Edits to a minibinder against a PepSY domain-containing protein

The binder covers an acidic surface, made mostly of strands and an adjoining loop, on a PepSY domain-containing protein from Alcanivoracaceae. It is a 63-residue minibinder that faces this surface with two helices and the loop between them. All structures and binding outcomes here are computed, and none has been measured.

Target sequence: MGALSMPMAQADISVEDLHGVLERSAEYGFTYYKDIEIDDDGSAEIEGWLAGNAMAKVTFSAQGAVVEERTRGERERKHSMQQSDVRAAVQAAAGEGLTRVDDVQINRKNVIEVEGQTADGKDIDVRVQLGSFDIVKVDKDD

Starting binder sequence: QPPPPPKKKDDLDDYARRLRKRLERLERMERKGNLSPENAVRLARLRARAKEVAAAMRKQKKQ

The two are predicted to dock like this:
Amino acid sequence: MGALSMPMAQADISVEDLHGVLERSAEYGFTYYKDIEIDDDGSAEIEGWLAGNAMAKVTFSAQGAVVEERTRGERERKHSMQQSDVRAAVQAAAGEGLTRVDDVQINRKNVIEVEGQTADGKDIDVRVQLGSFDIVKVDKDD
Amino acid sequence: QPPPPPKKKDDLDDYARRLRKRLERLERMERKGNLSPENAVRLARLRARAKEVAAAMRKQKKQ
């Protein structure tokens, strides 16, 4: 009971937030992702595609409720990530020291940019190639 | 002491883009009242960094 209301603080809170965000977004209907942004309170804004290539932008509260949603109609699914691609890119970024995820997006060159922080709070951006998930570039700022 | 902004145009443009993304995210949190004290310090630091980047970009365009 207590573990469900205010979960114990754990080392990978941002990683846990990402798992929850992906699960809730999939339940909402997202099948492909363009951009995932996670705020400090665990709320998330997701841009991506629903069934039938319907593109949407949805904001979820930290508790998983839909706060805002906009649909843009059918858009060709270019430069997109599946949920497994997001998870693989974040795992690759974790190997470079990223422990909190602020944003995951894919660009027109099919490079996934994972933006976040290291364990000691420094900003880190990791660029990962879609498909191979090879590290393209790592940028650290203090 | 933070590193100076990149000197090469493509690197400076990329740095500016990444900086703007982080600023926009933090400013949205500030407007929502969700900005933690740690992120308030980060926002102030990144705003100062943005002034440095803007100056570097102006210097590049003169050359």
């Amino acid at each position: 009971m207590g573990a469900l209301s205010m979960p114990m603080a754990q080392a990978d809170i941002s990683v846990e937030d990402l798992h929850g965000v992906l699960e809730r977004s999939a339940e909402y209907g997202f099948t492909y992702y363009k951009d995932i942004e996670i705020d400090d309170d665990g709320s998330a804004e997701i841009e991506g595609w629903l069934a039938g290539n319907a593109m949407a932008k949805v904001t979820f509260s930290a508790q998983g409720a839909v706060v805002e949603e906009r649909t843009r109609g059918e858009r060709e699914r270019k430069h997109s990530m599946q949920q497994s691609d997001v998870r693989a890119a974040v795992q690759a970024a974790a190997g470079e020291g990223l422990t909190r995820v602020d944003d995951v997006q894919i660009n027109r060159k099919n490079v996934i940019e994972v933006e976040g922080q290291t364990a000691d709070g420094k900003d880190i951006d990791v660029r990962v190639q879609l498909g191979s998930f090879d590290i393209v570039k790592v940028d650290k700022d203090d | 002491q933070p590193p100076p902004p990149p000197k090469k145009k493509d690197d400076l443009d990329d740095y500016a883009r990444r900086l703007r993304k982080r600023l926009e995210r933090l400013e949205r949190m500030e407007r929502k009242g969700n900005l933690s004290p740690e992120n308030a310090v980060r926002l102030a630091r990144l705003r100062a960094r943005a002034k440095e980047v803007a100056a570097a970009m102006r210097k590049q365009k003169k050359q």

Each variant is made from, and compared with, the working design, meaning the best so far. All edits are in the binder.

Variant 1. What does p.Lys21Arg do in the first helix? Prediction: binding is essentially unchanged. Arginine keeps lysine's salt bridges to target Glu113 and Glu115 and also rests against target Gln105. Either positive side chain appears to serve, and the starting binder remains the working design.

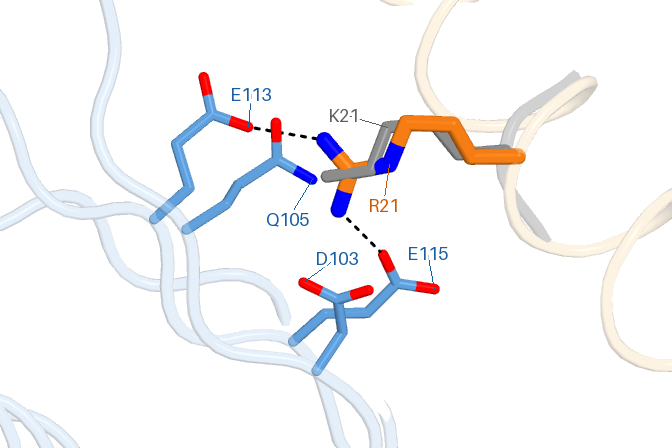
The p.Lys21Arg edit near target Asp103, Gln105, Glu113 and Glu115, with the old side chain gray, the new one orange and target residues blue. In every panel, a dashed line is a polar contact in that particular model; some don't hold up in repeat predictions, and the text doesn't count them.

Variant 2. How does p.Lys21Arg/p.Met29Gln fare? Prediction: affinity is higher. Gln29, in the first helix, lies against target Asp39 and Asp40 as methionine did, but its amide adds a hydrogen bond to the Asp40 backbone. Binder Arg25 trades a hydrogen bond to the target Ile38 backbone for a salt bridge to Glu115. Since Arg21 alone made no difference, glutamine probably supplies the benefit, perhaps with its help. Both edits carry forward.

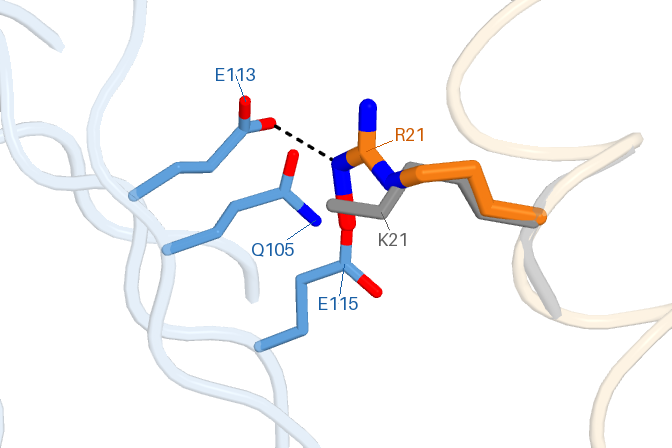
The p.Lys21Arg edit beside target Gln105, Glu113 and Glu115.

Variant 3. What follows from p.Leu46Tyr in the second helix? Prediction: a gain in binding. Leucine only grazes target Asp123, whereas tyrosine sits against it and forms a hydrogen bond. A longer side chain tipped with a hydroxyl seems well suited to this carboxylate. Tyr46 joins the working design.

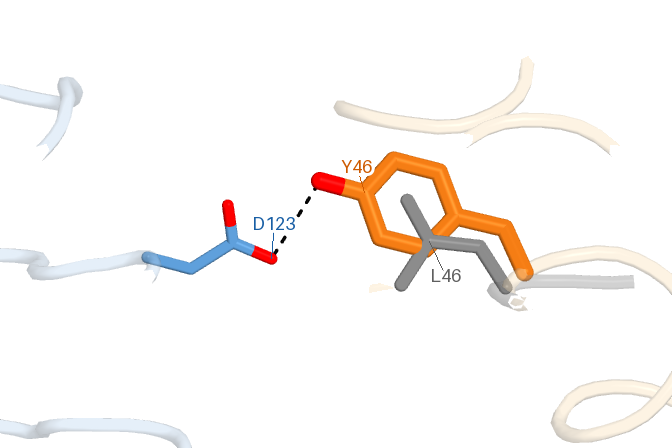
The p.Leu46Tyr edit beside target Asp123.

Variant 4. What is the effect of p.Pro3Lys/p.Arg17Tyr/p.Arg28Lys/p.Asn39Ser? Prediction: the edits strengthen binding. In the first helix, Arg17 pairs with target Glu113 but lies near the similarly charged target Arg127. Tyrosine removes that possible repulsion, leans on Glu113 and hydrogen-bonds to it and to target Gln105. Lys28 keeps the salt bridge to target Glu37 and adds one to Glu45. Ser39 preserves a hydrogen bond to target Asp40, while position 3 stays out of steady contact. No edit can take sole credit, and all four carry forward.

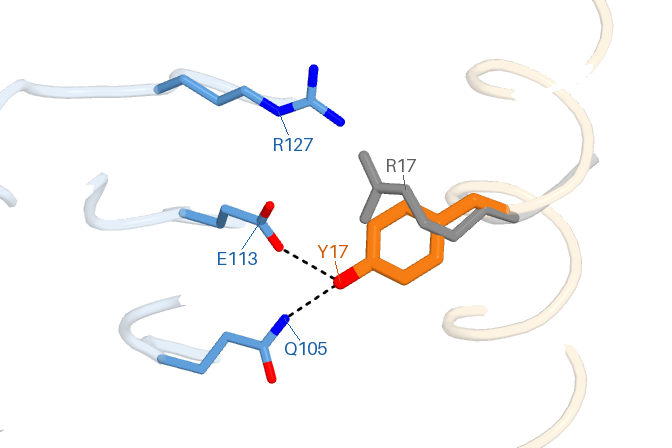
The p.Arg17Tyr edit near target Gln105, Glu113 and Arg127.

Variant 5. Does p.Asp11Gln/p.Lys51Ala alter binding? Prediction: there is no clear change. Neither helical position holds a contact with the target before or after, which probably explains the indifference. The working design stays the same.

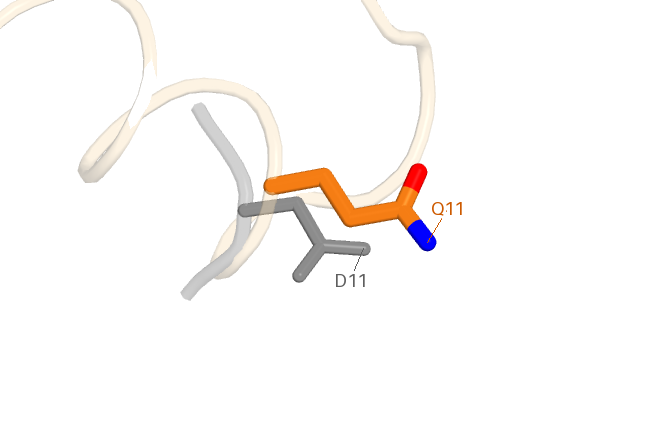
The p.Asp11Gln edit, with no target residue near enough to draw.

Variant 6. What happens with p.Arg25Asn in the first helix? Prediction: affinity is lower. Arg25 lies across target Glu37 and Asp102 and forms a salt bridge with Glu115. The shorter, neutral asparagine touches and hydrogen-bonds to Glu37 but gives up the rest, suggesting that reach and charge matter here. Arginine stays.

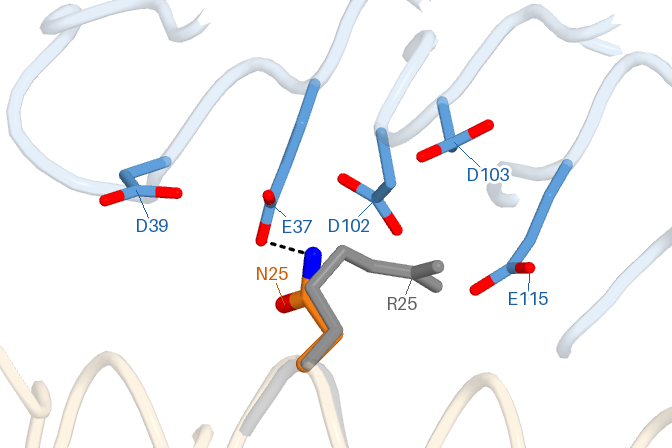
The p.Arg25Asn edit near target Glu37, Asp39, Asp102, Asp103 and Glu115.

Variant 7. How does p.Arg25Glu compare with the working design? Prediction: a large loss in binding. Glutamate forfeits arginine's contacts and puts a negative charge near target Asp103 and Glu115. Binder Tyr17 also loses its hold on target Glu113. Repulsion plausibly adds to the cost of removing arginine, and the edit is dropped.

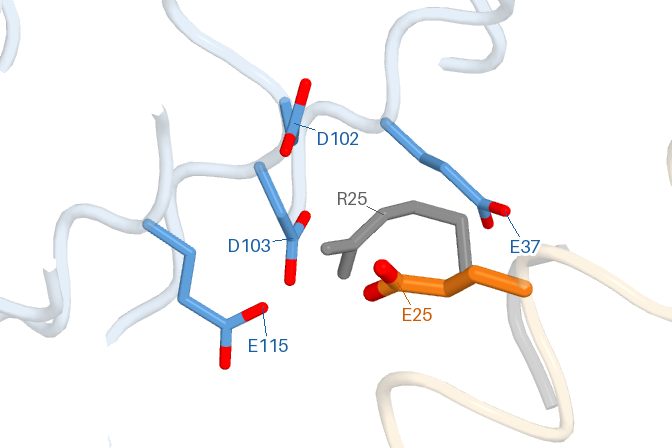
The p.Arg25Glu edit among target Glu37, Asp102, Asp103 and Glu115.

Variant 8. What does p.Lys8Ser/p.Arg45Glu do? Prediction: affinity stays about level. Position 8, in the opening loop, has no lasting contact either way. In the second helix, Glu45 loses arginine's salt bridge to target Asp123. That bridge may be dispensable because binder Arg22 and Tyr46 also engage Asp123. Neither edit is kept.

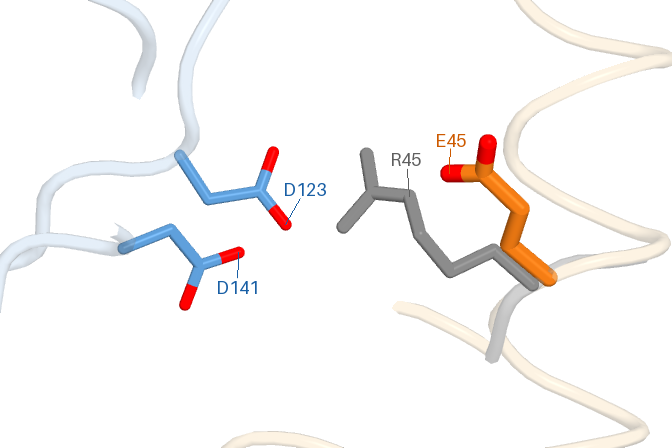
The p.Arg45Glu edit near target Asp123 and Asp141.

Variant 9. What comes of p.Asp14Asn/p.Arg25Tyr/p.Gln29Ala/p.Arg49Lys? Prediction: binding weakens sharply. Asn14, in the first helix, replaces salt bridges to target Arg127 and Lys137 with a hydrogen bond to Arg127. Tyr25 still covers target Glu37 and Asp102 and hydrogen-bonds to the latter, but lacks the Glu115 salt bridge. Ala29 no longer reaches target Asp39 or Asp40, and position 49 has no steady contact in either form. Several losses may add up, and the set is discarded.

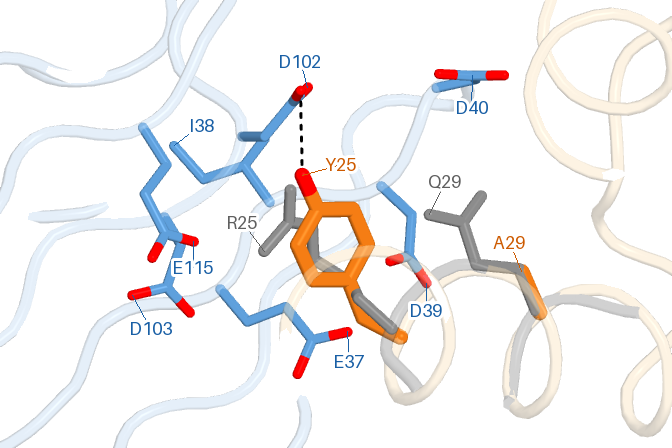
The p.Arg25Tyr and p.Gln29Ala edits near target Glu37, Ile38, Asp39, Asp40, Asp102, Asp103 and Glu115.

Variant 10. What does p.Arg20Lys do in the first helix? Prediction: binding is much as before. The charge is conserved, and neither side chain settles against the target. The working design keeps arginine.

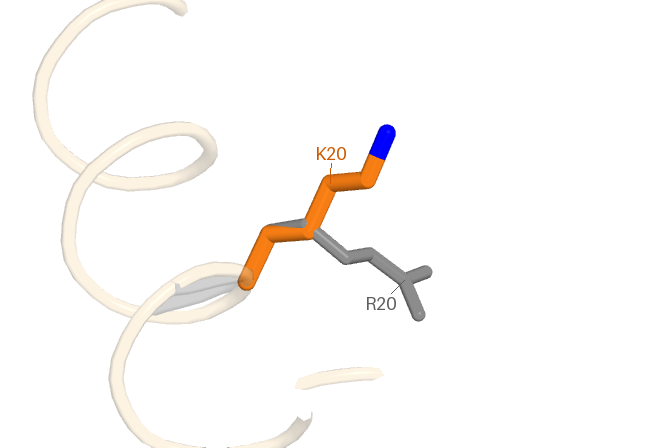
The p.Arg20Lys edit, with no target residue close enough to show.

Variant 11. How does p.Ser36Asp/p.Arg45Lys fare? Prediction: a loss in affinity. Ser36, in the connecting loop, hydrogen-bonds to target Asp40 through both backbone and side chain. Aspartate keeps the backbone bond but sets one carboxylate against another. Lys45 retains the salt bridge to target Asp123, so Asp36 is the likelier cause, though it is not tested alone. Both edits are dropped.

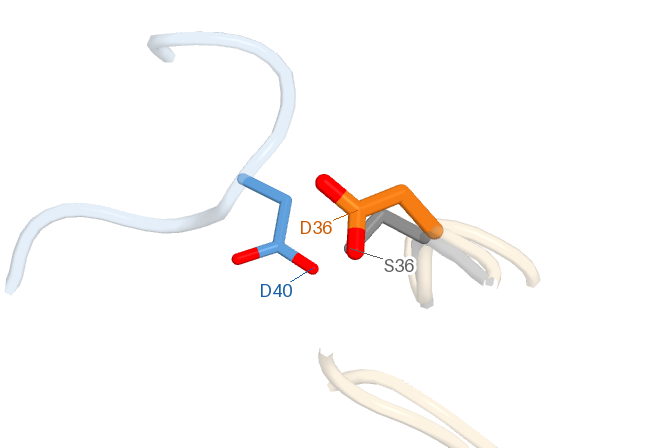
The p.Ser36Asp edit beside target Asp40.

Variant 12. What is the result of p.Pro4Ile/p.Arg45Glu? Prediction: no appreciable shift in affinity. Position 4, near the binder's N-terminus, stays free of steady contacts. Glu45 again gives up the salt bridge to target Asp123 without evident cost, supporting the reading of variant 8. The working design is unchanged.

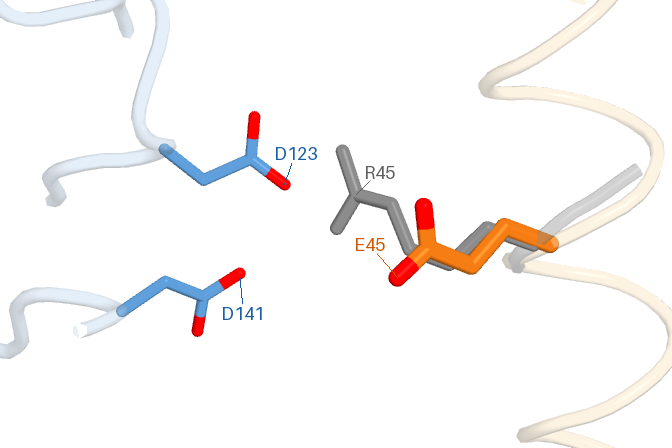
The p.Arg45Glu edit with target Asp123 and Asp141.

Variant 13. What follows from p.Tyr17Phe/p.Arg25Pro? Prediction: affinity is far lower. Without a hydroxyl, Phe17 loses its contacts with target Gln105 and Glu113. Pro25 touches only target Glu37, and proline may also distort the helix. Farther along, binder Gln29 loses its hydrogen bond to target Asp40, and binder Lys32 its salt bridge to target Asp39. Either edit could contribute, and neither is kept.

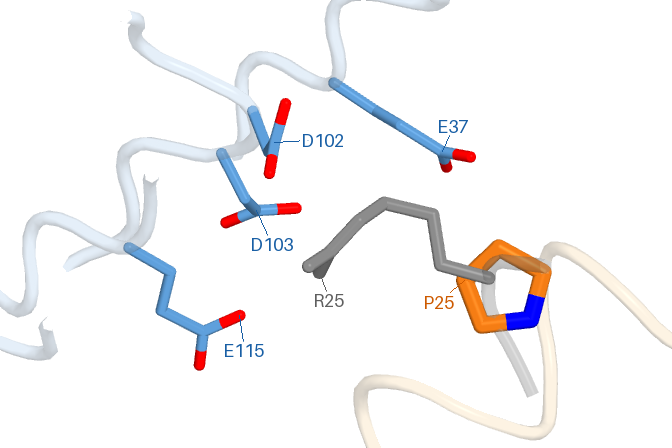
The p.Arg25Pro edit near target Glu37, Asp102, Asp103 and Glu115.

Variant 14. What does p.Lys32Arg/p.Ser36Thr/p.Arg45His/p.Met57Gln do? Prediction: it weakens binding. Late in the first helix, Arg32 pairs with target Glu45 in place of Asp39. Thr36 keeps a hydrogen bond to target Asp40 but loses serine's backbone bond and close fit. His45 lets go of target Asp123, and position 57 remains out of contact. Binder Gln29 and Asn34 also lose or exchange contacts, so a disturbed fit around the target loop may be responsible. The set is dropped.

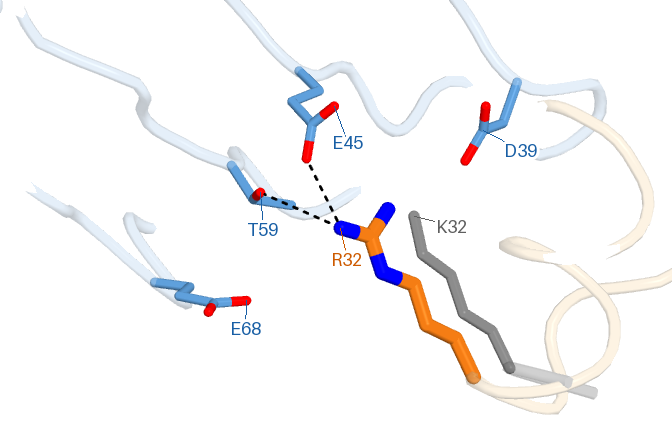
The p.Lys32Arg edit near target Asp39, Glu45, Thr59 and Glu68.

Variant 15. Does p.Glu52Ala in the second helix alter binding? Prediction: affinity holds roughly steady. Neither residue makes a persistent target contact, and removing a negative charge here brings no evident benefit. Glutamate stays.

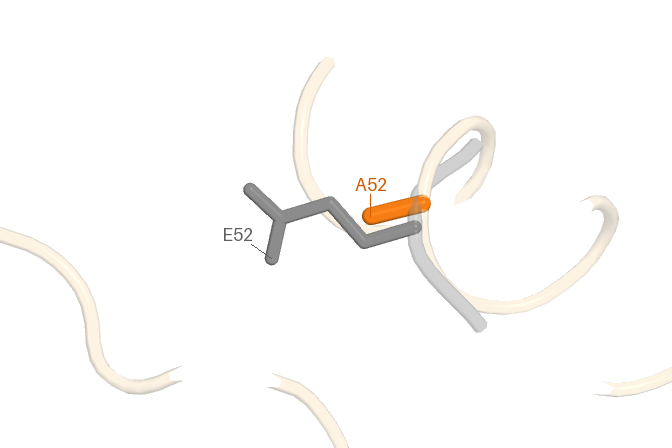
The p.Glu52Ala edit, with no target residue near enough to appear.

Variant 16. What happens with p.Leu35Ile/p.Ser39Asn/p.Arg42Asp/p.Arg45Thr? Prediction: a large drop in affinity. Ile35, in the loop, skims target Asp40 as leucine does, and Asn39 keeps the hydrogen bond to it while fitting closer. In the second helix, Asp42 loses arginine's contact with target Gln117, and Thr45 loses the Asp123 salt bridge. Binder Arg22 also loses hydrogen bonds to the backbone of target Gly116 and Ile124. Given the tolerance at position 45, Asp42 is a plausible but unproven cause. None of these edits carries forward.

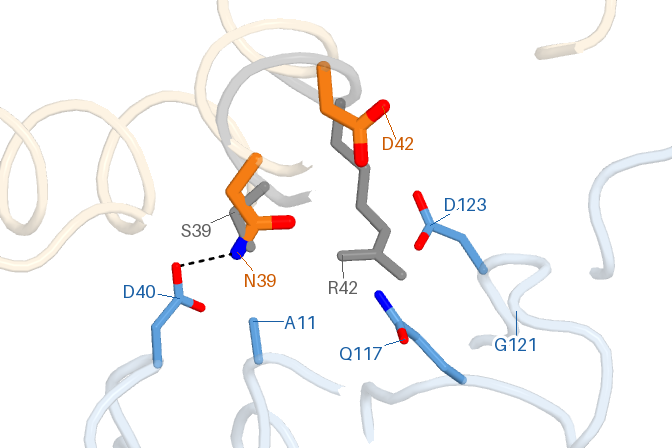
The p.Ser39Asn and p.Arg42Asp edits near target Ala11, Asp40, Gln117, Gly121 and Asp123.

Variant 17. How does p.Tyr17Ser/p.Arg42Tyr fare? Prediction: binding is much weaker. Ser17 has a hydroxyl but is apparently too short to reach target Gln105 and Glu113. Binder Arg21 also loses contact with target Asp103 and Gln105. Tyr42 still rests on target Gln117 and adds a hydrogen bond to the Gly121 backbone, though it removes a positive charge. The effects cannot be separated, and both edits are dropped.

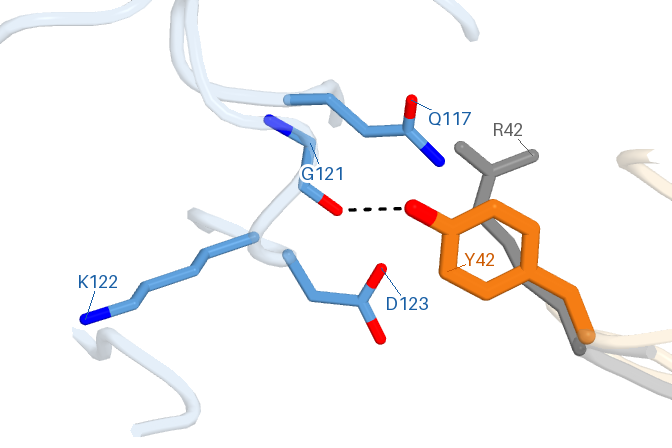
The p.Arg42Tyr edit near target Gln117, Gly121, Lys122 and Asp123.

The best design overall is variant 4, which carries p.Pro3Lys/p.Arg17Tyr/p.Lys21Arg/p.Arg28Lys/p.Met29Gln/p.Asn39Ser/p.Leu46Tyr. Its interface is modelled with confidence, and its predicted binding is far stronger than that of the starting binder.

Final binder sequence: QPKPPPKKKDDLDDYAYRLRRRLERLEKQERKGNLSPESAVRLARYRARAKEVAAAMRKQKKQ

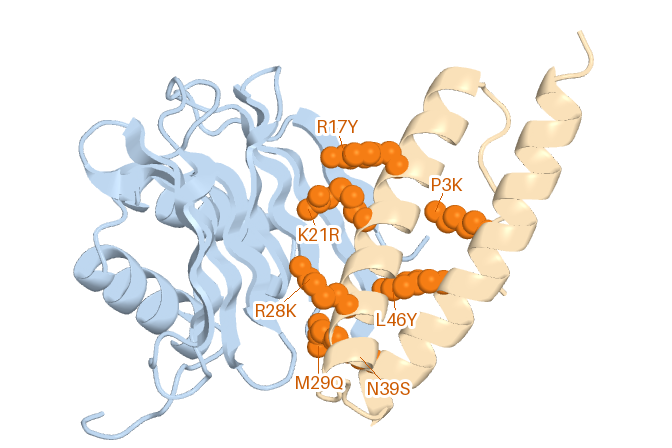
The final complex, with the target pale blue, the binder pale orange and side chains that differ from the start as orange spheres.

The predictions favor long, positive side chains along the binder's first helix, facing the target's acidic strands. Arg25 has the clearest support, while position 21 accepts lysine or arginine. Binder Arg18 and Arg22, never edited, form salt bridges around target Asp125, and Lys28 and Lys32 meet target Glu37, Glu45 and Asp39.

Neutral hydrogen-bonding residues complete the modelled interface: binder Tyr46 at target Asp123, and binder Gln29 and Ser36 at target Asp40. Evidence from combined edits also favors keeping binder Tyr17, Arg42 and Asp14, the last facing target Arg127 and Lys137. Position 45 appears tolerant, and edits away from the interface show little effect. The predictions argue against shortening or neutralizing Arg25, against losing the ring or hydroxyl of Tyr17, and against acidic residues at binder position 25 and probably at 36 and 42.